Nanobody mutations against a RelE/ParE family toxin

The target was a type II toxin-antitoxin system RelE/ParE family toxin from Candidatus Aeolococcaceae: MRLLWSERALVDLGRAAEWSISQAEAVVNAMTWMAETGFSLGRHVAGAEDLYWPAPPLGVFYRVESETMHVLRVIDVRRRREPW

The starting binder was a nanobody: EVQLVESGGGLVQPGGSLRLSCAASGFTVSTANIAWFRQAPGKEREGVSGIYYAVGSTYYADSVKGRFTISSDNAKNTVYLQMNSLRPEDTAVYYCARQQLRRYSENLRTDFFYWGKGTLVTVSS

Computed backbone of the complex, before any changes:
Amino acid sequence: MRLLWSERALVDLGRAAEWSISQAEAVVNAMTWMAETGFSLGRHVAGAEDLYWPAPPLGVFYRVESETMHVLRVIDVRRRREPW
Amino acid sequence: EVQLVESGGGLVQPGGSLRLSCAASGFTVSTANIAWFRQAPGKEREGVSGIYYAVGSTYYADSVKGRFTISSDNAKNTVYLQMNSLRPEDTAVYYCARQQLRRYSENLRTDFFYWGKGTLVTVSS
């Protein structure tokens, strides 16, 4: 299965790497594992085609379409919510 | 220096069982992401079963769930695939593979697995 990173996901990954290269690498290795084996580590987001893989403190949103895995976002779940 | 050597393939009747072994050297299986793949003639290689060490969980292709079991013997540094209730459709060369972990700052486009040479499983009357 092909692995494609959206531009937004690449930016997200770069931000994560600024504070933890090892956590960014963990995300990359998880996504490459899933793409190569065809096994999804994540679960469907309720009512959506999107899949979510929790890799604390990060979370990965991705989607599988045809023979391609699309990484959509790599979020930091510890980030404070705006505007408070 | 990383090596994986598969063994245990052979000819078996439908409904029979085989246990494949993947003897590893150059790394410790209990801290590695390892999967079994298979490739039938004229088909693309497909994932069969795997262990993702960070989660500690095992994974199976839908076509083999309930029939195949992946396990490891850490003392022998060996991964096994127990294949039960074999079908003619399971006929393939089976490969053991270990994921090469990449550093972020290198090449995001490079997906590397260390592959064994494979062992042939033939399921036929």
């Amino acid at each position: 299965m092909r692995l494609l990173w959206s531009e937004r996901a690449l930016v997200d990954l770069g931000r994560a790497a600024e504070w933890s290269i090892s956590q960014a690498e963990a995300v990359v290795n998880a996504m490459t594992w899933m793409a190569e084996t065809g096994f999804s580590l994540g679960r469907h987001v309720a009512g959506a085609e999107d899949l979510y893989w929790p890799a604390p403190p990060l979370g990965v949103f991705y989607r599988v379409e045809s023979e391609t895995m699309h990484v959509l976002r790599v979020i930091d779940v510890r980030r404070r919510r705006e505007p408070w | 220096e990383v090596q994986l050597v598969e063994s245990g393939g052979g000819l078996v009747q439908p409904g029979g069982s085989l246990r494949l072994s993947c003897a590893a050297s150059g790394f410790t299986v209990s801290t590695a992401n390892i999967a079994w793949f298979r490739q039938a003639p004229g088909k693309e290689r497909e994932g069969v079963s795997g262990i993702y060490y960070a989660v500690g969980s095992t994974y199976y292709a839908d076509s083999v769930k309930g029939r195949f079991t992946i396990s490891s013997d850490n003392a022998k540094n060996t991964v096994y695939l127990q294949m039960n209730s074999l079908r003619p459709e399971d006929t393939a060369v089976y490969y053991c593979a270990r994921q090469q972990l990449r550093r972020y700052s290198e090449n995001l486009r490079t997906d590397f697995f260390y592959w064994g040479k494979g062992t042939l499983v033939t399921v036929s009357s």

The site was a mostly helical surface running from target Ala17 to Thr37, bordered by loop residues Phe39 and Leu41 and strand residue Trp53. The binder's CDR1 faced target Trp33, its CDR2 reached the loop, and its CDR3 lay along the helical surface. Numbering is sequential along each chain and follows no antibody scheme. Every structure and binding outcome here came from computation, and none from measurement.

1. Here Tyr52 to Trp, in CDR2, sharply lowered predicted binding relative to the starting design. The tyrosine had rested against target Ala30, Trp33 and Leu41, whereas the variant could not be placed reliably on the target. The larger indole may have fitted this space poorly.

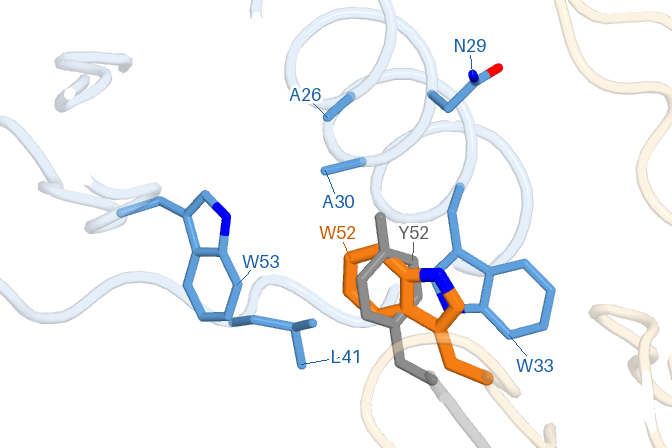
Tyr52 to Trp near target Ala30, Trp33 and Leu41, with the old side chain gray, the new one orange and target residues blue. Each close-up shows one of several predicted models, with close polar atoms joined by dashes; a bond that most other predictions lack is treated as absent in the text.

2. The verdict on Gln100 to Arg with Tyr104 to Leu, both in CDR3, was improved predicted binding. Position 100 only grazed target Asn29 before and after. Leu104 gave up the tyrosine's contacts with target Leu13 and Ala17, but kept Ala24, Glu25 and the backbone hydrogen bond to Glu25. A compact aliphatic group may have suited the helix surface, although neither mutation was tested alone. Both entered the running best.

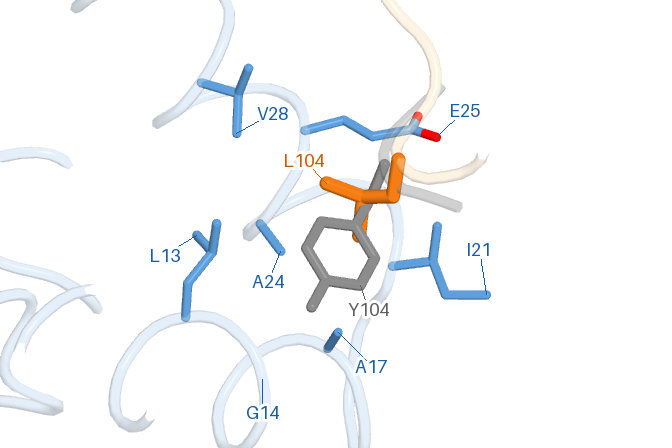
Tyr104 to Leu beside target Leu13, Ala17, Ala24 and Glu25.

3. Against the running best, Gly50 to Ala with Tyr52 to Ala, in CDR2, likely lost on binding by a wide margin. Ala50 pressed against target Trp33 and Phe39, which glycine had only brushed. Ala52, however, lost target Ala30 and Leu41 and scarcely reached Trp33. An added methyl probably could not repay the loss of an aromatic ring.

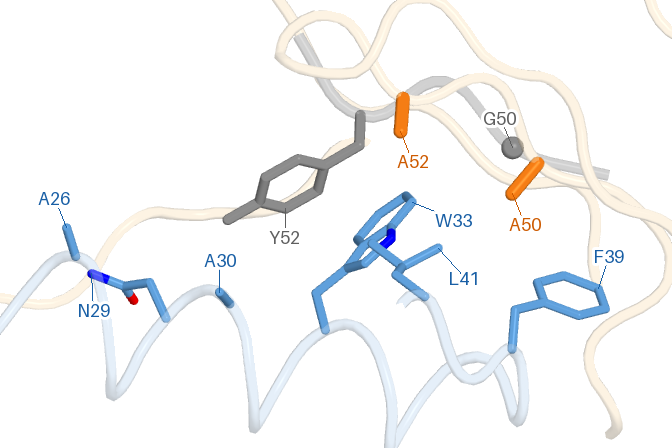
Gly50 to Ala and Tyr52 to Ala near target Ala30, Trp33, Phe39 and Leu41.

4. The variant with Tyr52 to Pro and Leu104 to Pro was predicted to engage the target far less strongly than the running best did. Pro52 retained only target Trp33. Pro104 added target Leu13, Ile21 and Val28 but lost the backbone hydrogen bond to Glu25, consistent with proline's lack of an amide hydrogen. Elsewhere, binder Gln99 gained a hydrogen bond to target Thr32, and binder Leu108 met target Trp5. Either proline could have outweighed these gains.

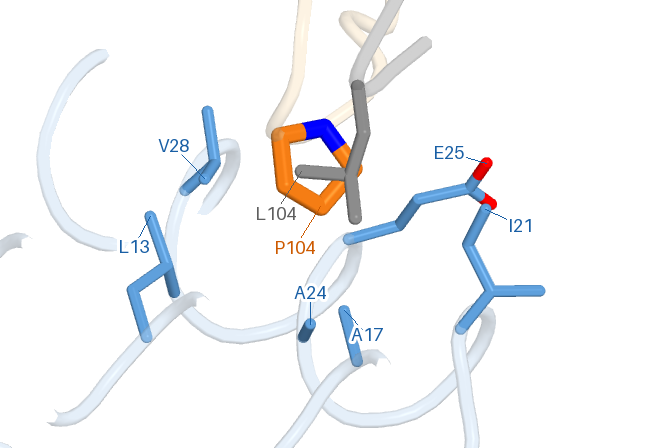
Leu104 to Pro among target Leu13, Ile21, Ala24, Glu25 and Val28.

5. Tyr52 to Arg with Asp111 to Glu, when placed in the running best, shifted predicted binding very unfavorably. Asp111, in CDR3, had held no consistent target contact, and the variant's docking was too uncertain to interpret. Putting a flexible, charged side chain against the nonpolar neighbors of Tyr52 was a plausible cause, though not an isolated one.

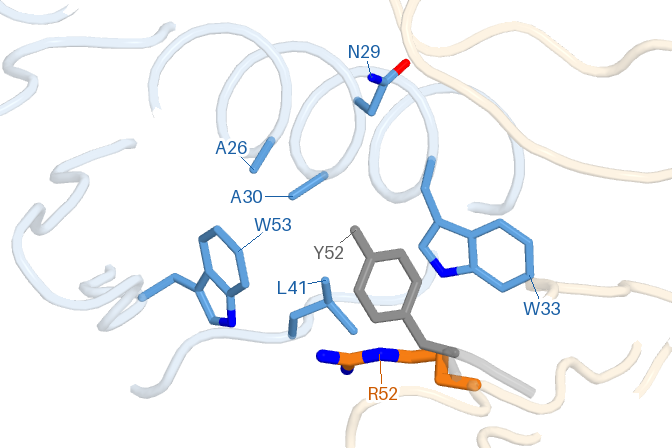
Tyr52 to Arg near target Ala30, Trp33 and Leu41, with the variant laid onto the earlier design's pose.

6. Here Tyr59 to Asn, in CDR2, raised predicted binding. The tyrosine had touched target Phe39 and Leu41, while the smaller, polar asparagine touched only Phe39. The contacts did not explain the gain, but a large ring was apparently unnecessary beside this loop. Asn59 was carried forward.

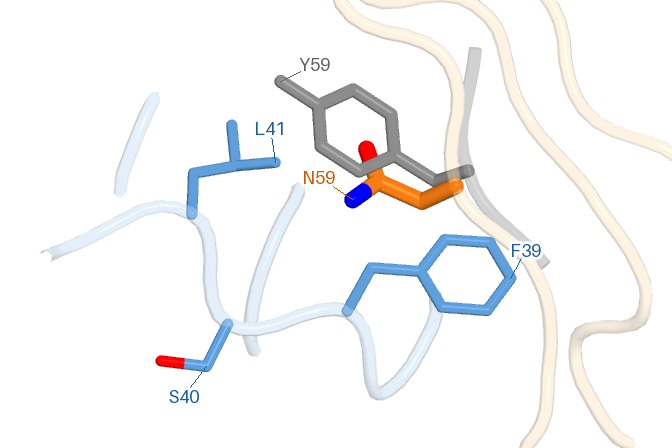
Tyr59 to Asn beside target Phe39, Ser40 and Leu41.

7. The verdict on Ile34 to Phe, in CDR1, with Gln99 to Val, in CDR3, was greatly reduced predicted binding. Ile34 had made only marginal contact with target Trp33. Gln99 had lain against that ring and hydrogen-bonded to the backbone of target Asn29, a bond that valine's side chain cannot make. No dependable binding geometry emerged, and the extra bulk at position 34 may also have disturbed the nanobody's fold.

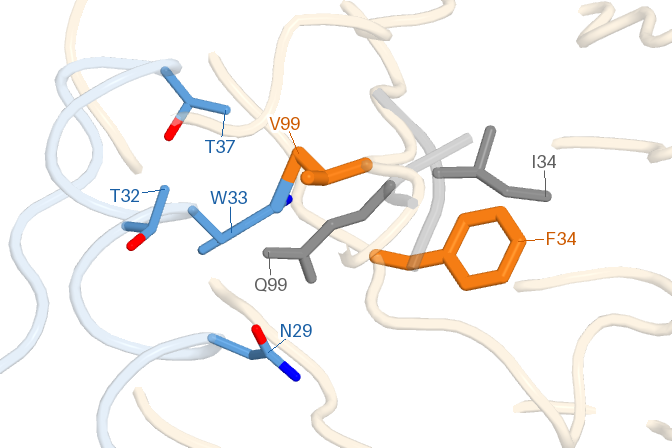
Ile34 to Phe and Gln99 to Val near target Asn29, Thr32 and Trp33.

8. Against the running best, Arg102 to Lys with Leu104 to Val, in CDR3, likely tied on binding. Lys102 preserved the backbone hydrogen bond to target Asn29. Val104 exchanged target Ala24 and Val28 for Ile21 while keeping its contact and backbone bond with Glu25, which binder Arg103 now touched too. Retaining both backbone bonds may have mattered more than the exact side chains. The running best stayed unchanged.

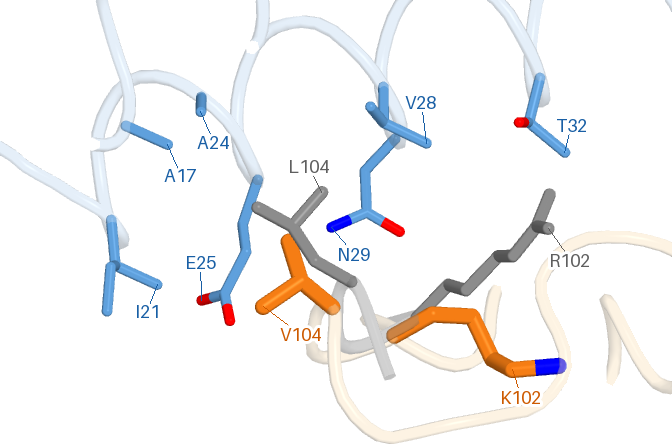
Arg102 to Lys and Leu104 to Val along target Ile21, Ala24, Glu25, Val28 and Asn29.

9. The Tyr52 to Val variant was predicted to engage the target much less strongly than the running best did. Valine reached target Trp33 but neither Ala30 nor Leu41, and a new contact between binder Arg103 and target Glu25 did not compensate. This single mutation suggested that position 52 needed the ring's reach and shape as well as nonpolar character.

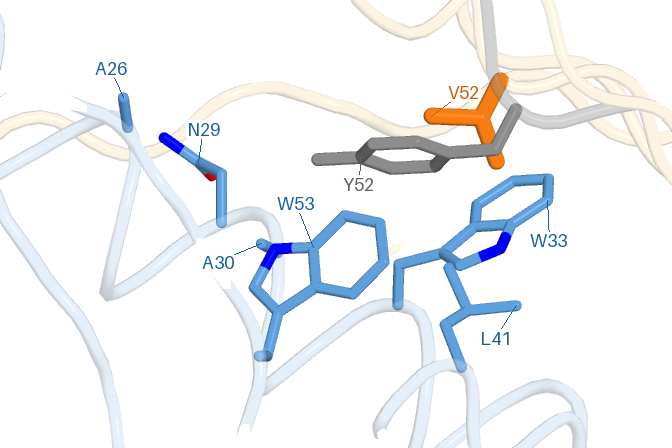
Tyr52 to Val near target Ala30, Trp33 and Leu41.

10. Tyr52 to Ile with Phe113 to Arg, when placed in the running best, shifted computed binding steeply downward. Phe113, in CDR3, had leaned on target Trp33 and Glu36, so this design removed two aromatic neighbors of Trp33 at once. Arginine might in principle have paired with Glu36, but the complex was too uncertain to show any such bond.

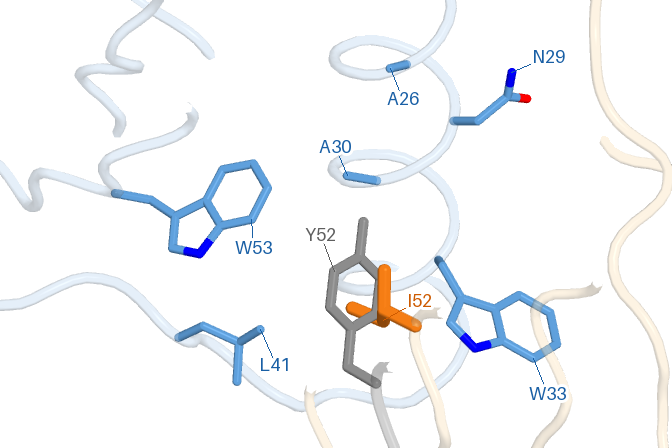
Tyr52 to Ile near target Ala30, Trp33 and Leu41.

11. Here Leu101 to Tyr with Phe113 to Gln, in CDR3, lowered predicted binding substantially. Tyr101 kept the leucine's contact with target Asn29 and added a hydrogen bond to Glu25. Binder Tyr52 and Gln99 also gained hydrogen bonds, to the target's Ala30 backbone and Thr32 respectively. However, Gln113 no longer held target Trp33 or Glu36, and binder Phe112 left target Thr32. Losing the ring at position 113 plausibly outweighed the new polar contacts.

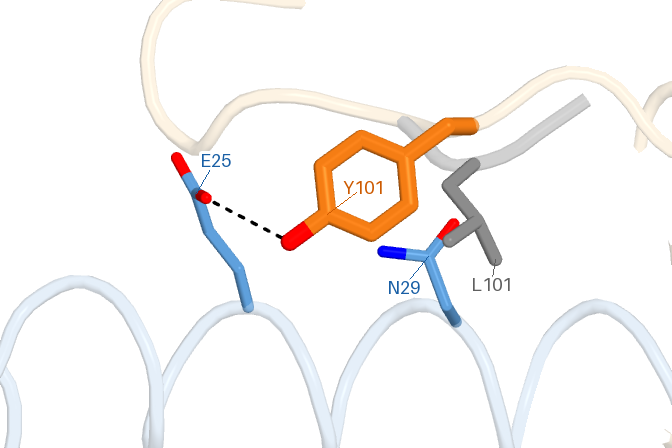
Leu101 to Tyr beside target Glu25 and Asn29.

12. The verdict on Arg100 to Ile with Phe112 to Tyr, in CDR3, was much reduced predicted binding. Arg100 had only skimmed target Asn29, while Phe112 had sat against target Thr32 and Glu36. The variant had no trustworthy placement, so contacts could not tell whether the branched isoleucine or the added hydroxyl was responsible.

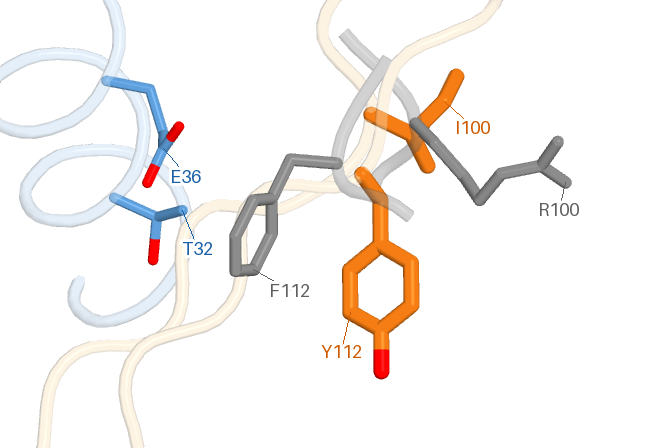
Arg100 to Ile and Phe112 to Tyr with target Thr32 and Glu36, the variant laid onto the earlier design's pose.

13. Against the running best, Arg102 to Leu likely tied on binding. The backbone hydrogen bond to target Asn29 survived the loss of the positive charge. Together with the earlier lysine, this suggested that position 102 contributed mainly through its main chain. Arg102 was retained.

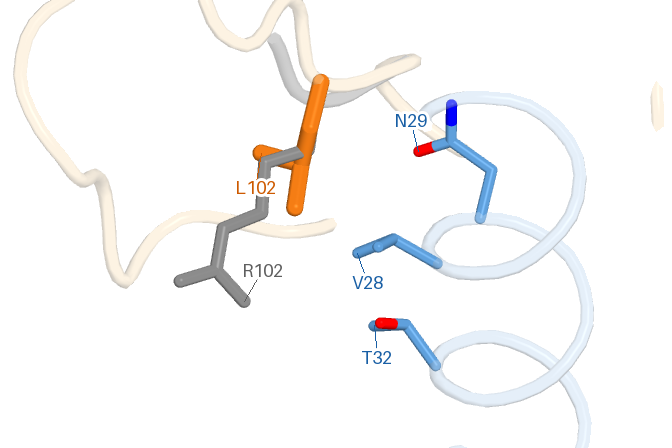
Arg102 to Leu near target Val28, Asn29 and Thr32.

14. The variant with Gly50 to Ser and Tyr52 to Trp was predicted to engage the target far less strongly than the running best did. Ser50 made fuller contact with target Trp33 and Phe39 than glycine had. Trp52 kept all the tyrosine's partners and added target Trp53, and binder Arg103 met target Glu25. These contacts did not account for the loss, although the result agreed with that for Trp52 alone.

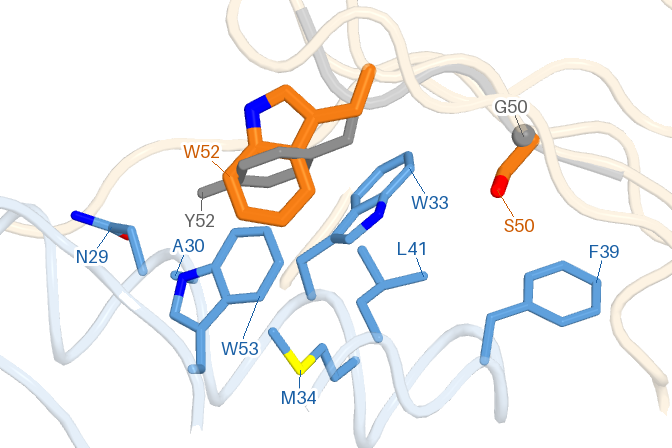
Gly50 to Ser and Tyr52 to Trp among target Ala30, Trp33, Phe39, Leu41 and Trp53.

15. Asn33 to Leu, in CDR1, with Asn59 to Phe, when placed in the running best, shifted predicted binding very unfavorably. The two asparagines had touched target Trp33 and Phe39 respectively. Hydrophobic replacements might seem natural partners for those rings, yet the variant found no convincing position on the target. One or both sites may have preferred a small polar group.

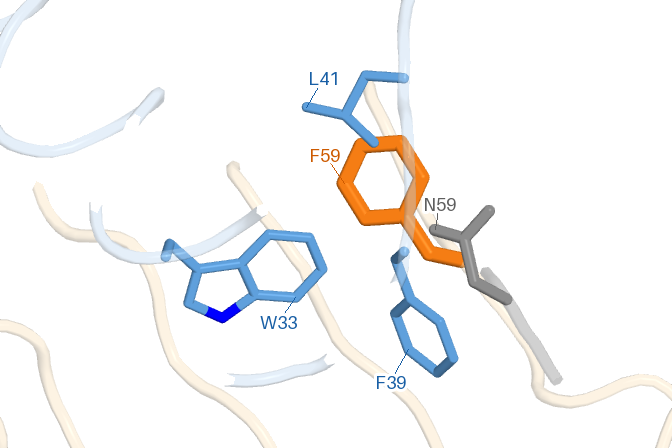
Asn59 to Phe near target Trp33, Phe39 and Leu41.

16. Here Asp111 to Pro with Phe112 to Ala, in CDR3, raised predicted binding. Position 111 had no lasting target contact in either form, and Ala112 only brushed target Thr32 and Glu36, where the phenylalanine had rested. Binder Arg103 gained contact with target Glu25. Proline may have stiffened the loop or removed a negative charge that had started near target Glu36, and alanine may have relieved crowding, but their effects were not separated. Both were kept.

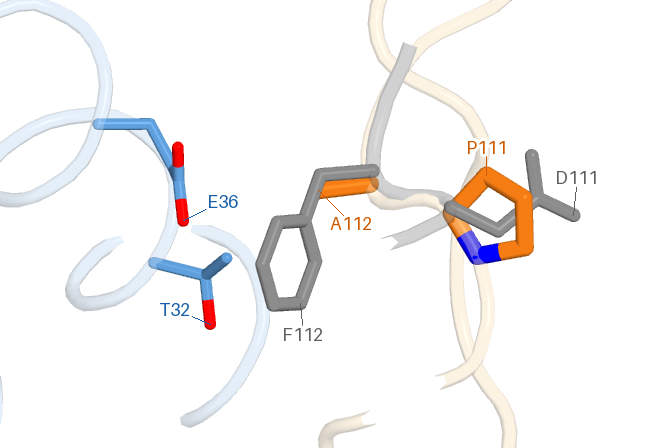
Asp111 to Pro and Phe112 to Ala near target Thr32 and Glu36.

The best design overall combined Tyr59 to Asn, Gln100 to Arg, Tyr104 to Leu, Asp111 to Pro and Phe112 to Ala. It had a confidently modelled interface and far better predicted binding than the start. Its sequence was: EVQLVESGGGLVQPGGSLRLSCAASGFTVSTANIAWFRQAPGKEREGVSGIYYAVGSTNYADSVKGRFTISSDNAKNTVYLQMNSLRPEDTAVYYCARQRLRRLSENLRTPAFYWGKGTLVTVSS

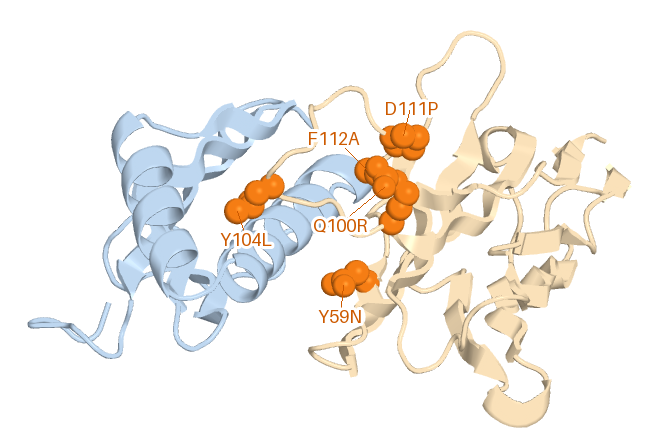
The whole final complex, with the target pale blue, the binder pale orange and side chains differing from the start as orange spheres.

The predictions favored a binder built around target Trp33, which was enclosed by binder Asn33, Ala35, Tyr52, Gln99 and Phe113. Tyrosine at position 52, spanning target Ala30, Trp33, Leu41 and finally Trp53, was the clearest preference, since every design replacing it fared far worse. The evidence for keeping Asn33, the hydrogen-bonding Gln99 and the aromatic Phe113 came only from paired mutations.

Along the helix, the predictions favored backbone hydrogen bonds from binder position 102 to target Asn29 and from 104 to target Glu25. Arg, Lys or Leu served at 102, and a modest aliphatic side chain, Leu or Val, at 104. At the edges they favored less bulk: Asn59 beside target Phe39, and Pro111 with Ala112 near target Glu36. They argued against replacing Tyr52 and, less firmly, against enlarging Gly50 or putting proline at 104. Extra contacts alone were a poor guide to predicted binding.